Substitutions in an antibody Fv against DNA-binding protein HU

The target was HU from Bacillota, a small protein that binds and bends bacterial DNA. The site lay along an acidic helix and extended onto neighbouring strands and loops.

Target sequence: MNKKELVEIVSVKHDLTKKEADILVDTVFDTMIETMMNGEKVLISGFGTFKVNERKARKGVSPKTKEAILIPESRTITFKPSNKLKDAMN

Starting Fv: VH: EVQLVQSGAEVKKPGSSVKVSCKASGGSFRNSAISWVRQAPGQGLEWMGVIIPIEGYINYAQKFQGRVTITADESTSTAYMELSSLRSEDTAVYYCARVLFGGPYRFYWGQGTLVTVSS VL: NFMLTQPHSVSESPGKTVTISCTRSSGGSGILFVQWYQQRPGSAPTTVIYESKRRPSGVPDRFSGSIDSSSNSASLTISGLKTEDEADYYCQSTKFTDMILVFGGGTKLTVL

Here is the predicted structure of the unmutated complex.
């Protein structure tokens, strides 16, 4: 399932135009993305938690050259399903 | 070092087209979003569209839909923006702006390309 | 899509502090997430703040960014104003599902 298919389902189920359903779906995902871009988790009760993991830029040592190097900052997102979702899968 | 180098200034007649290039260096070209932004004299910044090569994704601002074409050549790490049916109000400096995925959400800008549309 | 509104101009004396606001219109979502650019005449924009609060290497620490989620706004604060800070300043945010860049109208900073 992609976003276009999700929008179609929302449109049909709620008697919305495709444009109206697209706006609603975009609002949900843009809100979640903006929250995570700000380093904050997104918790959806009954679904799961999107957690942002940050690694700050730091000094390191190259294992090959033994020279000091700068290790750049990075960010990752992990998803932990809720217990309710895990139970529903079994 | 992330760097964007654009093609040189152009003078065009109304009704013609212009194609501006943006050669990117540093980081993964495929794993980037490359946007085109223009600025008319004395005016603000106006987004025109974006390409994301790894996803095969292209999106255009509605104002330019049907007149703008954005492409990328991965072999030369170069993005292109072509604007057709030029009018005098298309006179502007055209910028490319790039963000690399997987790192800080920070845009790097090309030097700009002046396109002058005059009769 | 949403719009970003900035004051058209601000001015302040050297050594003082100025704050430039950036307010997101209705139709925006979540916590406002912005970049700030400085543009001098005849030059490309350069980043002074990214990810709402972070400074690139080489940008003085007298430049700072903040978010006020209750008012759906962001601010660029420049302390210890210098005459070289006189420029146009733009806030920018992203509609991530479509990768659309949204720019504020720009603020002309005059240092008197």
């Amino acid at each position: 399932m992609n976003k276009k298919e999700l929008v179609e389902i929302v449109s049909v189920k709620h008697d919305l135009t495709k444009k109206e359903a697209d706006i609603l779906v975009d609002t949900v995902f843009d809100t979640m993305i903006e929250t995570m871009m700000n380093g904050e988790k997104v918790l959806i009760s009954g679904f799961g938690t999107f957690k942002v993991n940050e690694r700050k830029a730091r000094k390191g040592v190259s294992p090959k050259t033994k020279e000091a190097i700068l290790i750049p900052e990075s960010r990752t997102i992990t998803f932990k399903p809720s217990n309710k979702l895990k139970d529903a899968m079994n | 070092e992330v760097q964007l180098v654009q093609s040189g200034a152009e003078v065009k007649k109304p009704g013609s087209s212009v194609k501006v290039s943006c050669k990117a260096s540093g980081g993964s070209f495929r794993n980037s979003a490359i946007s085109w932004v223009r600025q008319a004299p004395g005016q603000g910044l106006e987004w025109m569209g974006v390409i994301i090569p790894i996803e095969g994704y292209i999106n255009y601002a509605q104002k330019f839909q049907g007149r703008v074409t954005i492409t990328a050549d991965e072999s030369t790490s170069t993005a292109y923006m072509e604007l057709s049916s030029l009018r005098s109000e298309d006179t502007a400096v055209y910028y490319c702006a790039r963000v690399l995925f997987g790192g800080p959400y920070r845009f790097y800008w090309g030097q700009g390309t002046l396109v002058t549309v005059s009769s | 899509n949403f719009m970003l509104t900035q004051p058209h101009s601000v001015s302040e004396s050297p050594g003082k502090t100025v704050t430039i606001s950036c307010t997101r219109s209705s139709g925006g979502s979540g916590i406002l997430f912005v970049q700030w650019y400085q543009q001098r005449p005849g030059s490309a924009p350069t980043t002074v703040i990214y990810e709402s609060k972070r400074r690139p290497s080489g940008v003085p620490d007298r430049f700072s960014g903040s978010i006020d989620s209750s008012s759906n706004s962001a601010s660029l604060t420049i302390s210890g104003l210098k005459t070289e800070d006189e420029a146009d300043y733009y806030c920018q945010s992203t509609k991530f599902t479509d990768m659309i860049l949204v720019f504020g109208g720009g603020t002309k900073l005059t240092v008197l």

All structures and binding outcomes here were computed, and none was measured. Binder residues carry VH or VL, and unprefixed residues belong to HU. Numbering runs sequentially along each chain.

At the start, VL CDR3 lay against D26, D30, I33, E34 and M37, and VL CDR1 met E34, M37 and N38. VL CDR2 formed salt bridges with E54, E73 and R75, while VH CDR3 touched M37 and E73. Each round modified the best design so far, called the baseline.

Round 1. VL S52→E replaced a CDR2 serine that grazed N38. The predicted hold on the target was far looser. No reliable pose emerged, so the glutamate's contacts were unknown, though a longer, negative side chain may have been a poor fit beside an acidic surface.

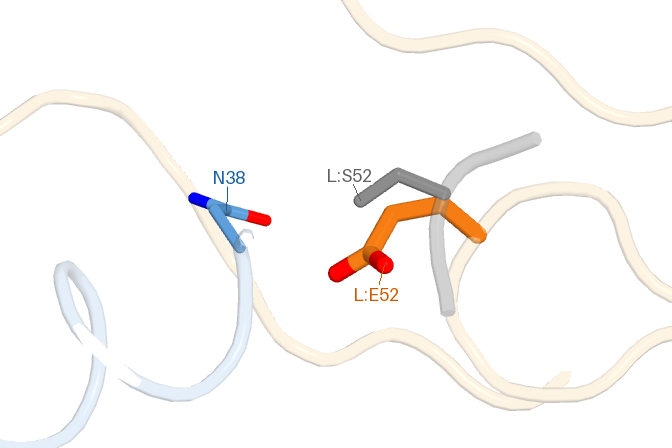
VL S52→E beside N38, with the old side chain gray, the new one orange and target residues blue. In every panel, a dashed line is a polar contact in that particular model; the text counts only contacts that most of the models share.

Round 2. VL S29→Q lengthened a CDR1 residue in marginal contact with T27, D30, T31 and E34. The sequence was predicted to bind about as tightly as the baseline and was not kept. The glutamine rested against T27 and VL K95 against D26, but this extra packing apparently added little.

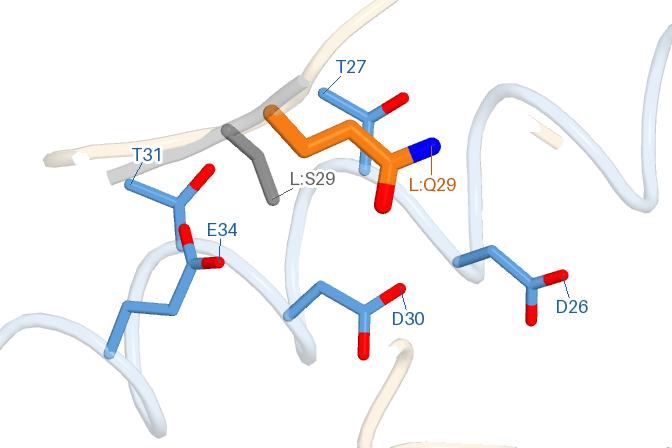
VL S29→Q with D26, T27, D30, T31 and E34.

Round 3. VL F96→M changed a CDR3 residue that lay against I33, E34 and M37 and hydrogen-bonded to D30 through its backbone. Introducing it decreased predicted affinity. The complex could not be placed with confidence. Flexible methionine probably covered this nonpolar patch less well than a broad, rigid ring.

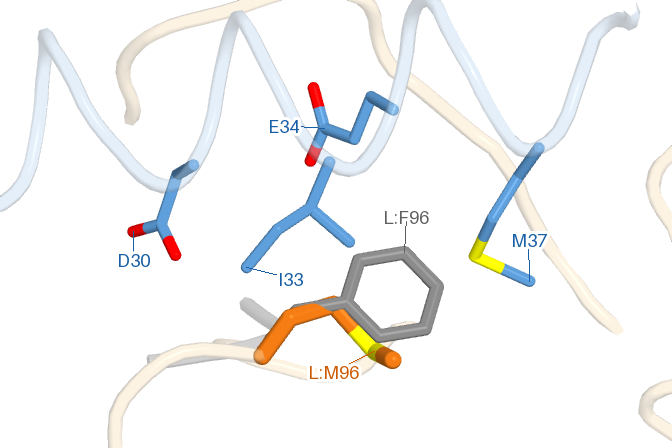
VL F96→M with D30, I33, E34 and M37.

Round 4. VL I31→S shortened a CDR1 residue whose backbone hydrogen-bonded to N38. The variant was a far stronger binder in the model and became the baseline. The serine only brushed E34, N38 and E40. Framework residue VL I67 came against N38, while VL R54 lost its salt bridge to E73 and VL F96 its packing with E34. A small polar side chain may have let the loop settle at the helix end.

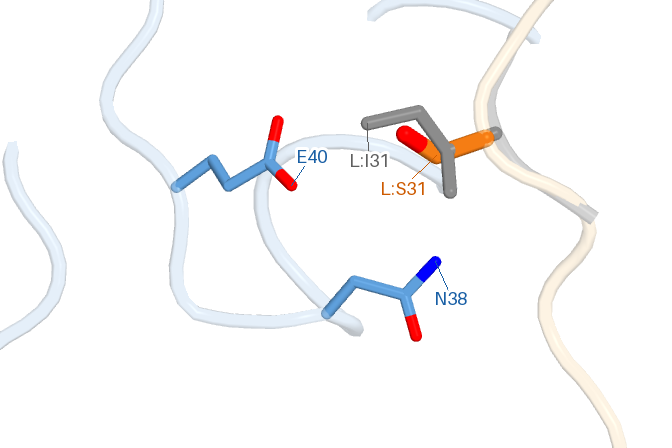
VL I31→S beside N38 and E40.

Round 5. VL D98→H replaced a CDR3 aspartate that sat near the similarly charged D26. It outperformed the baseline in predicted binding and was carried forward. The histidine hydrogen-bonded to K3 and D26, and E34 gained bonds from VL S93 and the VL F33 backbone. Relief of repulsion plausibly outweighed the loss of the VL K95 salt bridges to D26 and D30 and of VL T97 packing against D26.

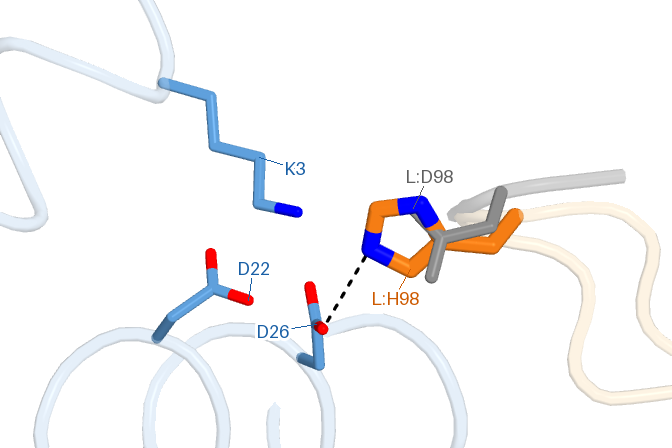
VL D98→H with K3, D22 and D26.

Round 6. VH F101→L altered a CDR3 residue with no stable target contact. The computed hold was neither appreciably tighter nor looser, and the baseline stayed. Leucine did not engage HU either, and the bond from VL S93 to E34 disappeared at no evident cost.

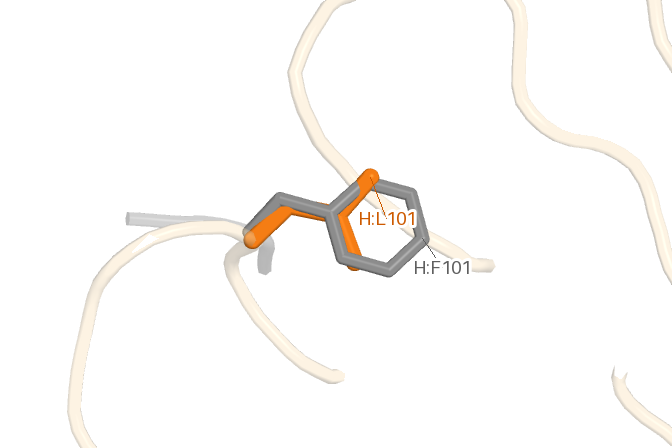
VH F101→L, with no target residue near enough to draw.

Round 7. VH Y105→D replaced a CDR3 ring that rested on M37. The resulting sequence bound more loosely in the model. Aspartate made no lasting contact, VL S93 lost its bond to E34, and VL R54 came near the like-charged R75. New packing, of VH F101 on M37 and VL F96 on E34, seemingly could not compensate for trading a ring for a charge beside methionine.

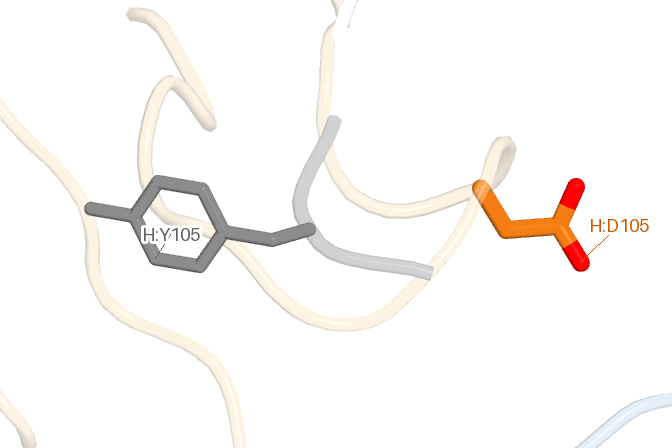
VH Y105→D, with the old binder laid onto the new pose and no target residue near enough to draw.

Round 8. VH F107→I changed another CDR3 residue without steady contact. Introducing it left predicted affinity about unchanged, and it was not retained. Isoleucine also stayed off the target, which probably explained the tolerance.

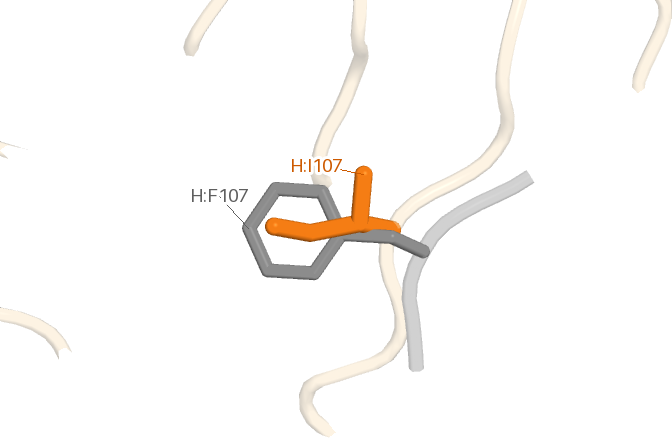
VH F107→I, with no target residue within drawing range.

Round 9. VH A33→S/VL T97→F paired a non-contacting CDR1 alanine with a CDR3 threonine that touched F29 and D30 and bonded to D30 through both backbone and side chain. The variant was a weaker predicted binder than the baseline. VH S33 made no stable contact. VL F97 lay against K3, D26 and F29 but kept only the backbone bond. Losing the hydroxyl was the likelier cause, although neither substitution was tested alone.

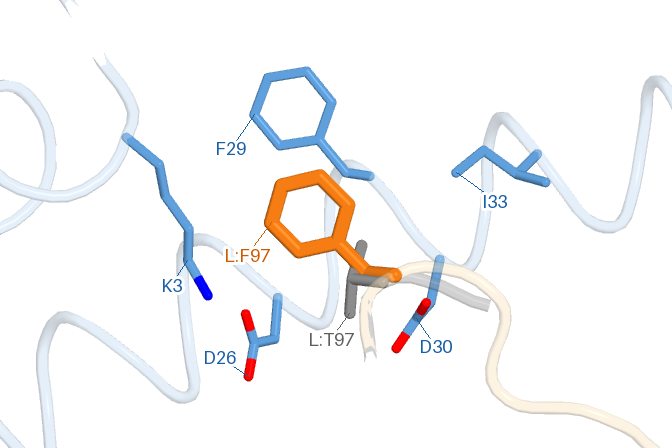
VL T97→F with K3, D26, F29, D30 and I33.

Round 10. VL F33→Y/VL S93→K changed two partners of E34. The phenylalanine bonded to it through the backbone and covered E34, M37 and N38, while the serine hydrogen-bonded to it. In predicted binding, the pair fell far below the baseline. Tyrosine kept the packing without the backbone bond, and lysine formed a salt bridge with E34 as VL R24 lost its own. VL S31, by then bonded to N38 in the baseline, lost those bonds despite small gains in CDR3. The larger residues may have disturbed CDR1, but their effects could not be separated.

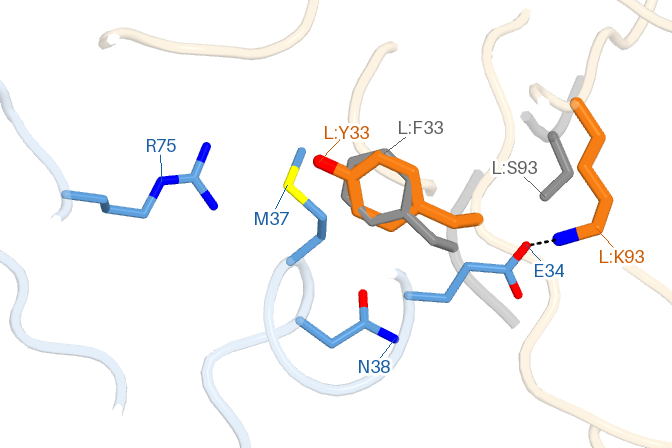
VL F33→Y/VL S93→K with E34, M37, N38 and R75.

Round 11. VL S31→K replaced the serine that hydrogen-bonded to N38 and E40 and also held N38 through its backbone. The modelled hold was looser. Lysine kept the backbone bond and formed a salt bridge with E40, but the side-chain bond to N38 was gone, as were the VL I67 contact with N38 and the VL S93 bond to E34. As with isoleucine, bulk appeared costly here, even with a complementary charge.

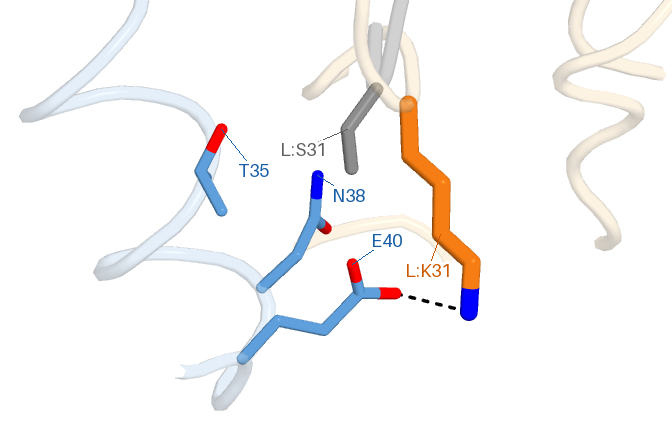
VL S31→K with T35, N38 and E40.

Round 12. VH F101→L/VL H98→K changed the non-contacting phenylalanine and the histidine bonded to K3 and D26. This sequence was predicted to bind more tightly, and both substitutions entered the baseline. Lysine formed salt bridges with D22 and D26 despite lying near K3, and VL T97 gained a bond to D26. The leucine made no steady contact and had been neutral in round 6, so the lysine probably supplied the gain.

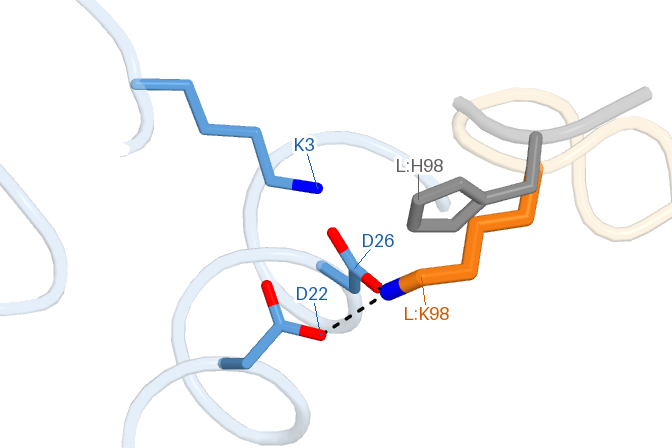
VL H98→K with K3, D22 and D26.

Round 13. VH Y105→F/VL F33→Y removed a hydroxyl from one ring on M37 and added one to the ring covering E34, M37 and N38. Introducing the pair lowered computed affinity. Both rings kept their contacts, which left the decline unexplained and attributable to neither substitution in particular.

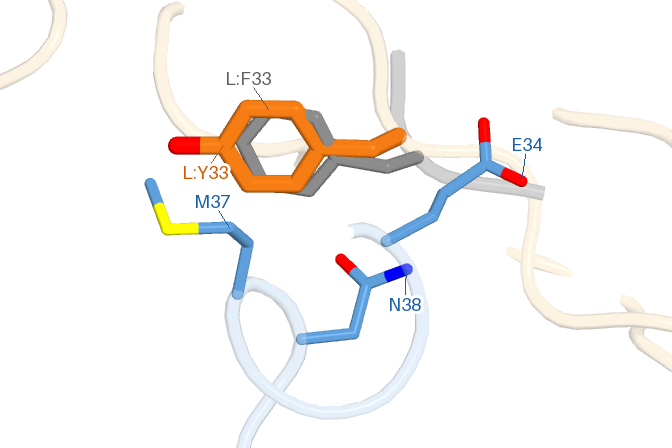
VL F33→Y with E34, M37 and N38.

Round 14. VL K98→N replaced the lysine that bridged D22 and D26 near K3. The variant was a weaker binder in the model. Asparagine only skimmed K3 and D26, suggesting that lysine's reach and positive charge had been worth more than any repulsion from K3.

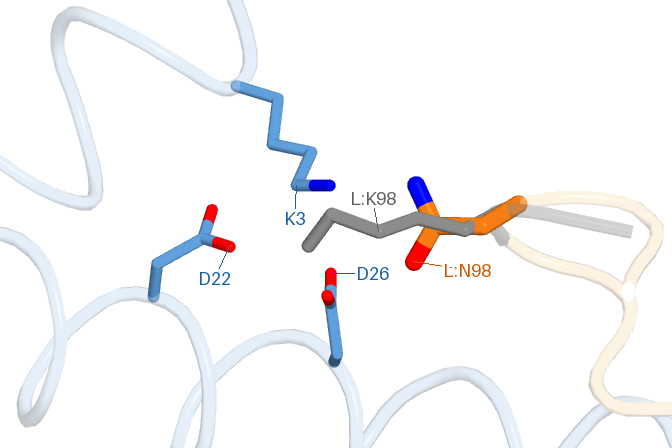
VL K98→N with K3, D22 and D26.

Round 15. VL S52→R replaced a serine that now hydrogen-bonded to N38. It underperformed the baseline in predicted binding. Arginine lay against N38, bonded to its backbone and paired with E40, but VL S31, VL L32 and VL I67 each lost a contact with N38. Since glutamate had also fared poorly here, size seemed a likelier common cause than charge.

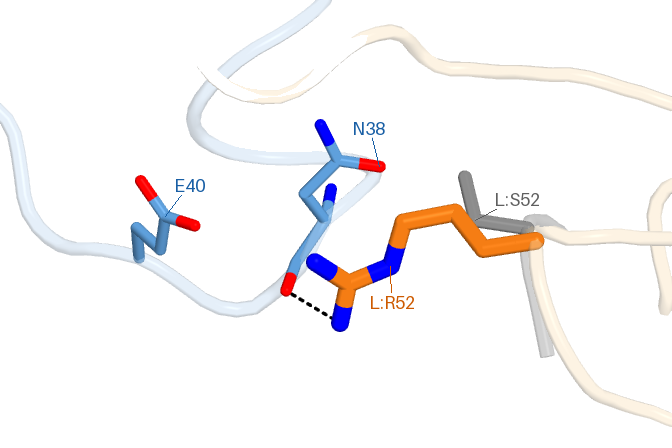
VL S52→R beside N38 and E40.

Round 16. VL L32→V/VL F96→Y altered a leucine whose backbone bonded to N38 and the ring covering I33 and M37. The expected hold on HU was far looser. Both positions kept their backbone bonds, to N38 and D30 respectively, but tyrosine touched E34 instead of M37. VL S31 traded its backbone bond to N38 for packing, and VL F33 lost its bond to E34. The hydroxyl may have shifted the ring, or the branched valine may have strained CDR1.

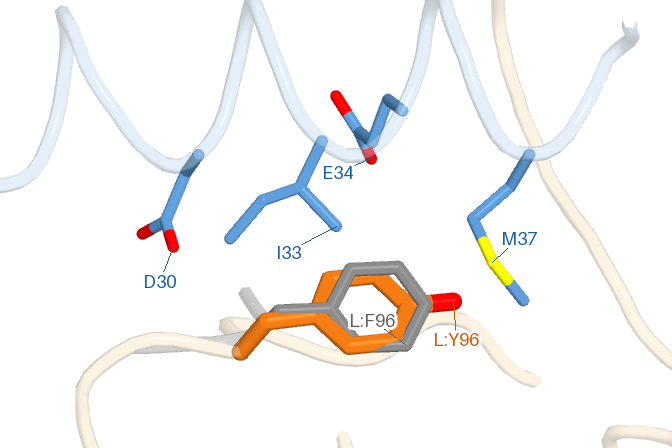
VL F96→Y with D30, I33, E34 and M37.

Round 17. VL S31→R/VL L32→F enlarged two residues with backbone bonds to N38, of which the serine also bonded to N38 and E40 through its hydroxyl. The sequence was computed to bind more loosely. Phenylalanine kept its backbone bond, while arginine left N38 to touch T35 and pair with E40. VL I67 also left N38, and VL F33 lost its bond to E34. This fitted a preference for a small residue at VL 31, though the phenylalanine may have contributed.

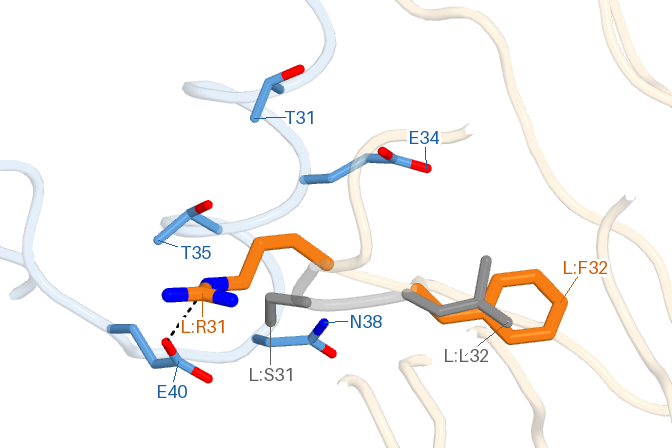
VL S31→R/VL L32→F with T31, E34, T35, N38 and E40.

Round 18. VL E51→T replaced the CDR2 glutamate paired with R75. Introducing it reduced predicted affinity. Threonine made only glancing contact with M37, N38 and R75, and VL S93 lost its bond to E34. That bond had been dispensable in round 6, so the missing salt bridge was the more plausible cause.

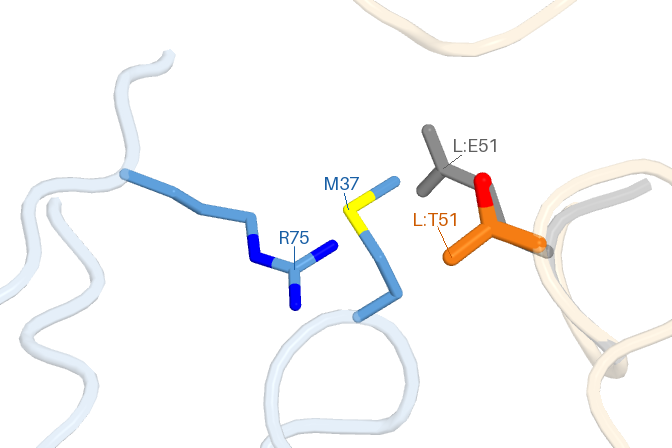
VL E51→T beside M37 and R75.

The best design overall was the round 12 baseline, which differed from the start by VH F101→L/VL I31→S/VL D98→K. It was predicted to bind far more tightly than the start, with a confidently modelled interface.

Final Fv: VH: EVQLVQSGAEVKKPGSSVKVSCKASGGSFRNSAISWVRQAPGQGLEWMGVIIPIEGYINYAQKFQGRVTITADESTSTAYMELSSLRSEDTAVYYCARVLLGGPYRFYWGQGTLVTVSS VL: NFMLTQPHSVSESPGKTVTISCTRSSGGSGSLFVQWYQQRPGSAPTTVIYESKRRPSGVPDRFSGSIDSSSNSASLTISGLKTEDEADYYCQSTKFTKMILVFGGGTKLTVL

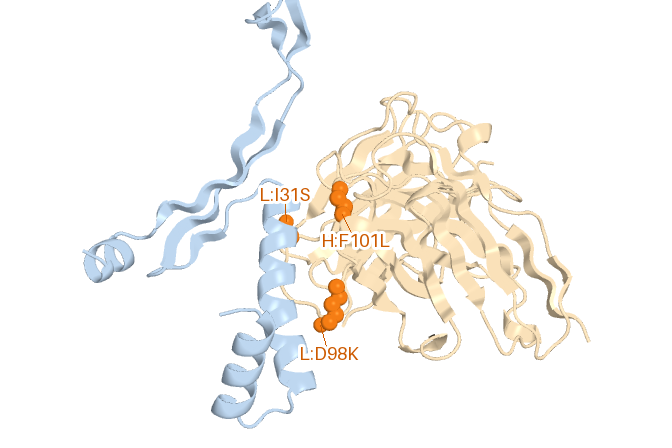
The whole final complex, with HU pale blue, the Fv pale orange and side chains that differ from the start as orange spheres.

The predictions favored an interface carried mainly by VL. Facing D22 and D26, they favored a long positive side chain at VL 98, where lysine ranked above histidine and asparagine, and histidine above aspartate. Around N38 and E40, they favored small polar serines at VL 31 and VL 52. The nonpolar patch at I33 and M37 was best served by the aromatic VL F96 and VH Y105, and R75 by the acidic VL E51. Keeping VL F33 over the helix and the VL T97 hydroxyl on D30 also looked preferable, although that evidence came only from paired substitutions. VH 101 and VH 107 tolerated the nonpolar replacements tried.

The predictions disfavored an acid facing D26, the loss of a ring from M37, and bulky residues around N38. New salt bridges to E40 or E34 brought no predicted benefit when the surrounding hydrogen bonds and packing were disrupted along with them.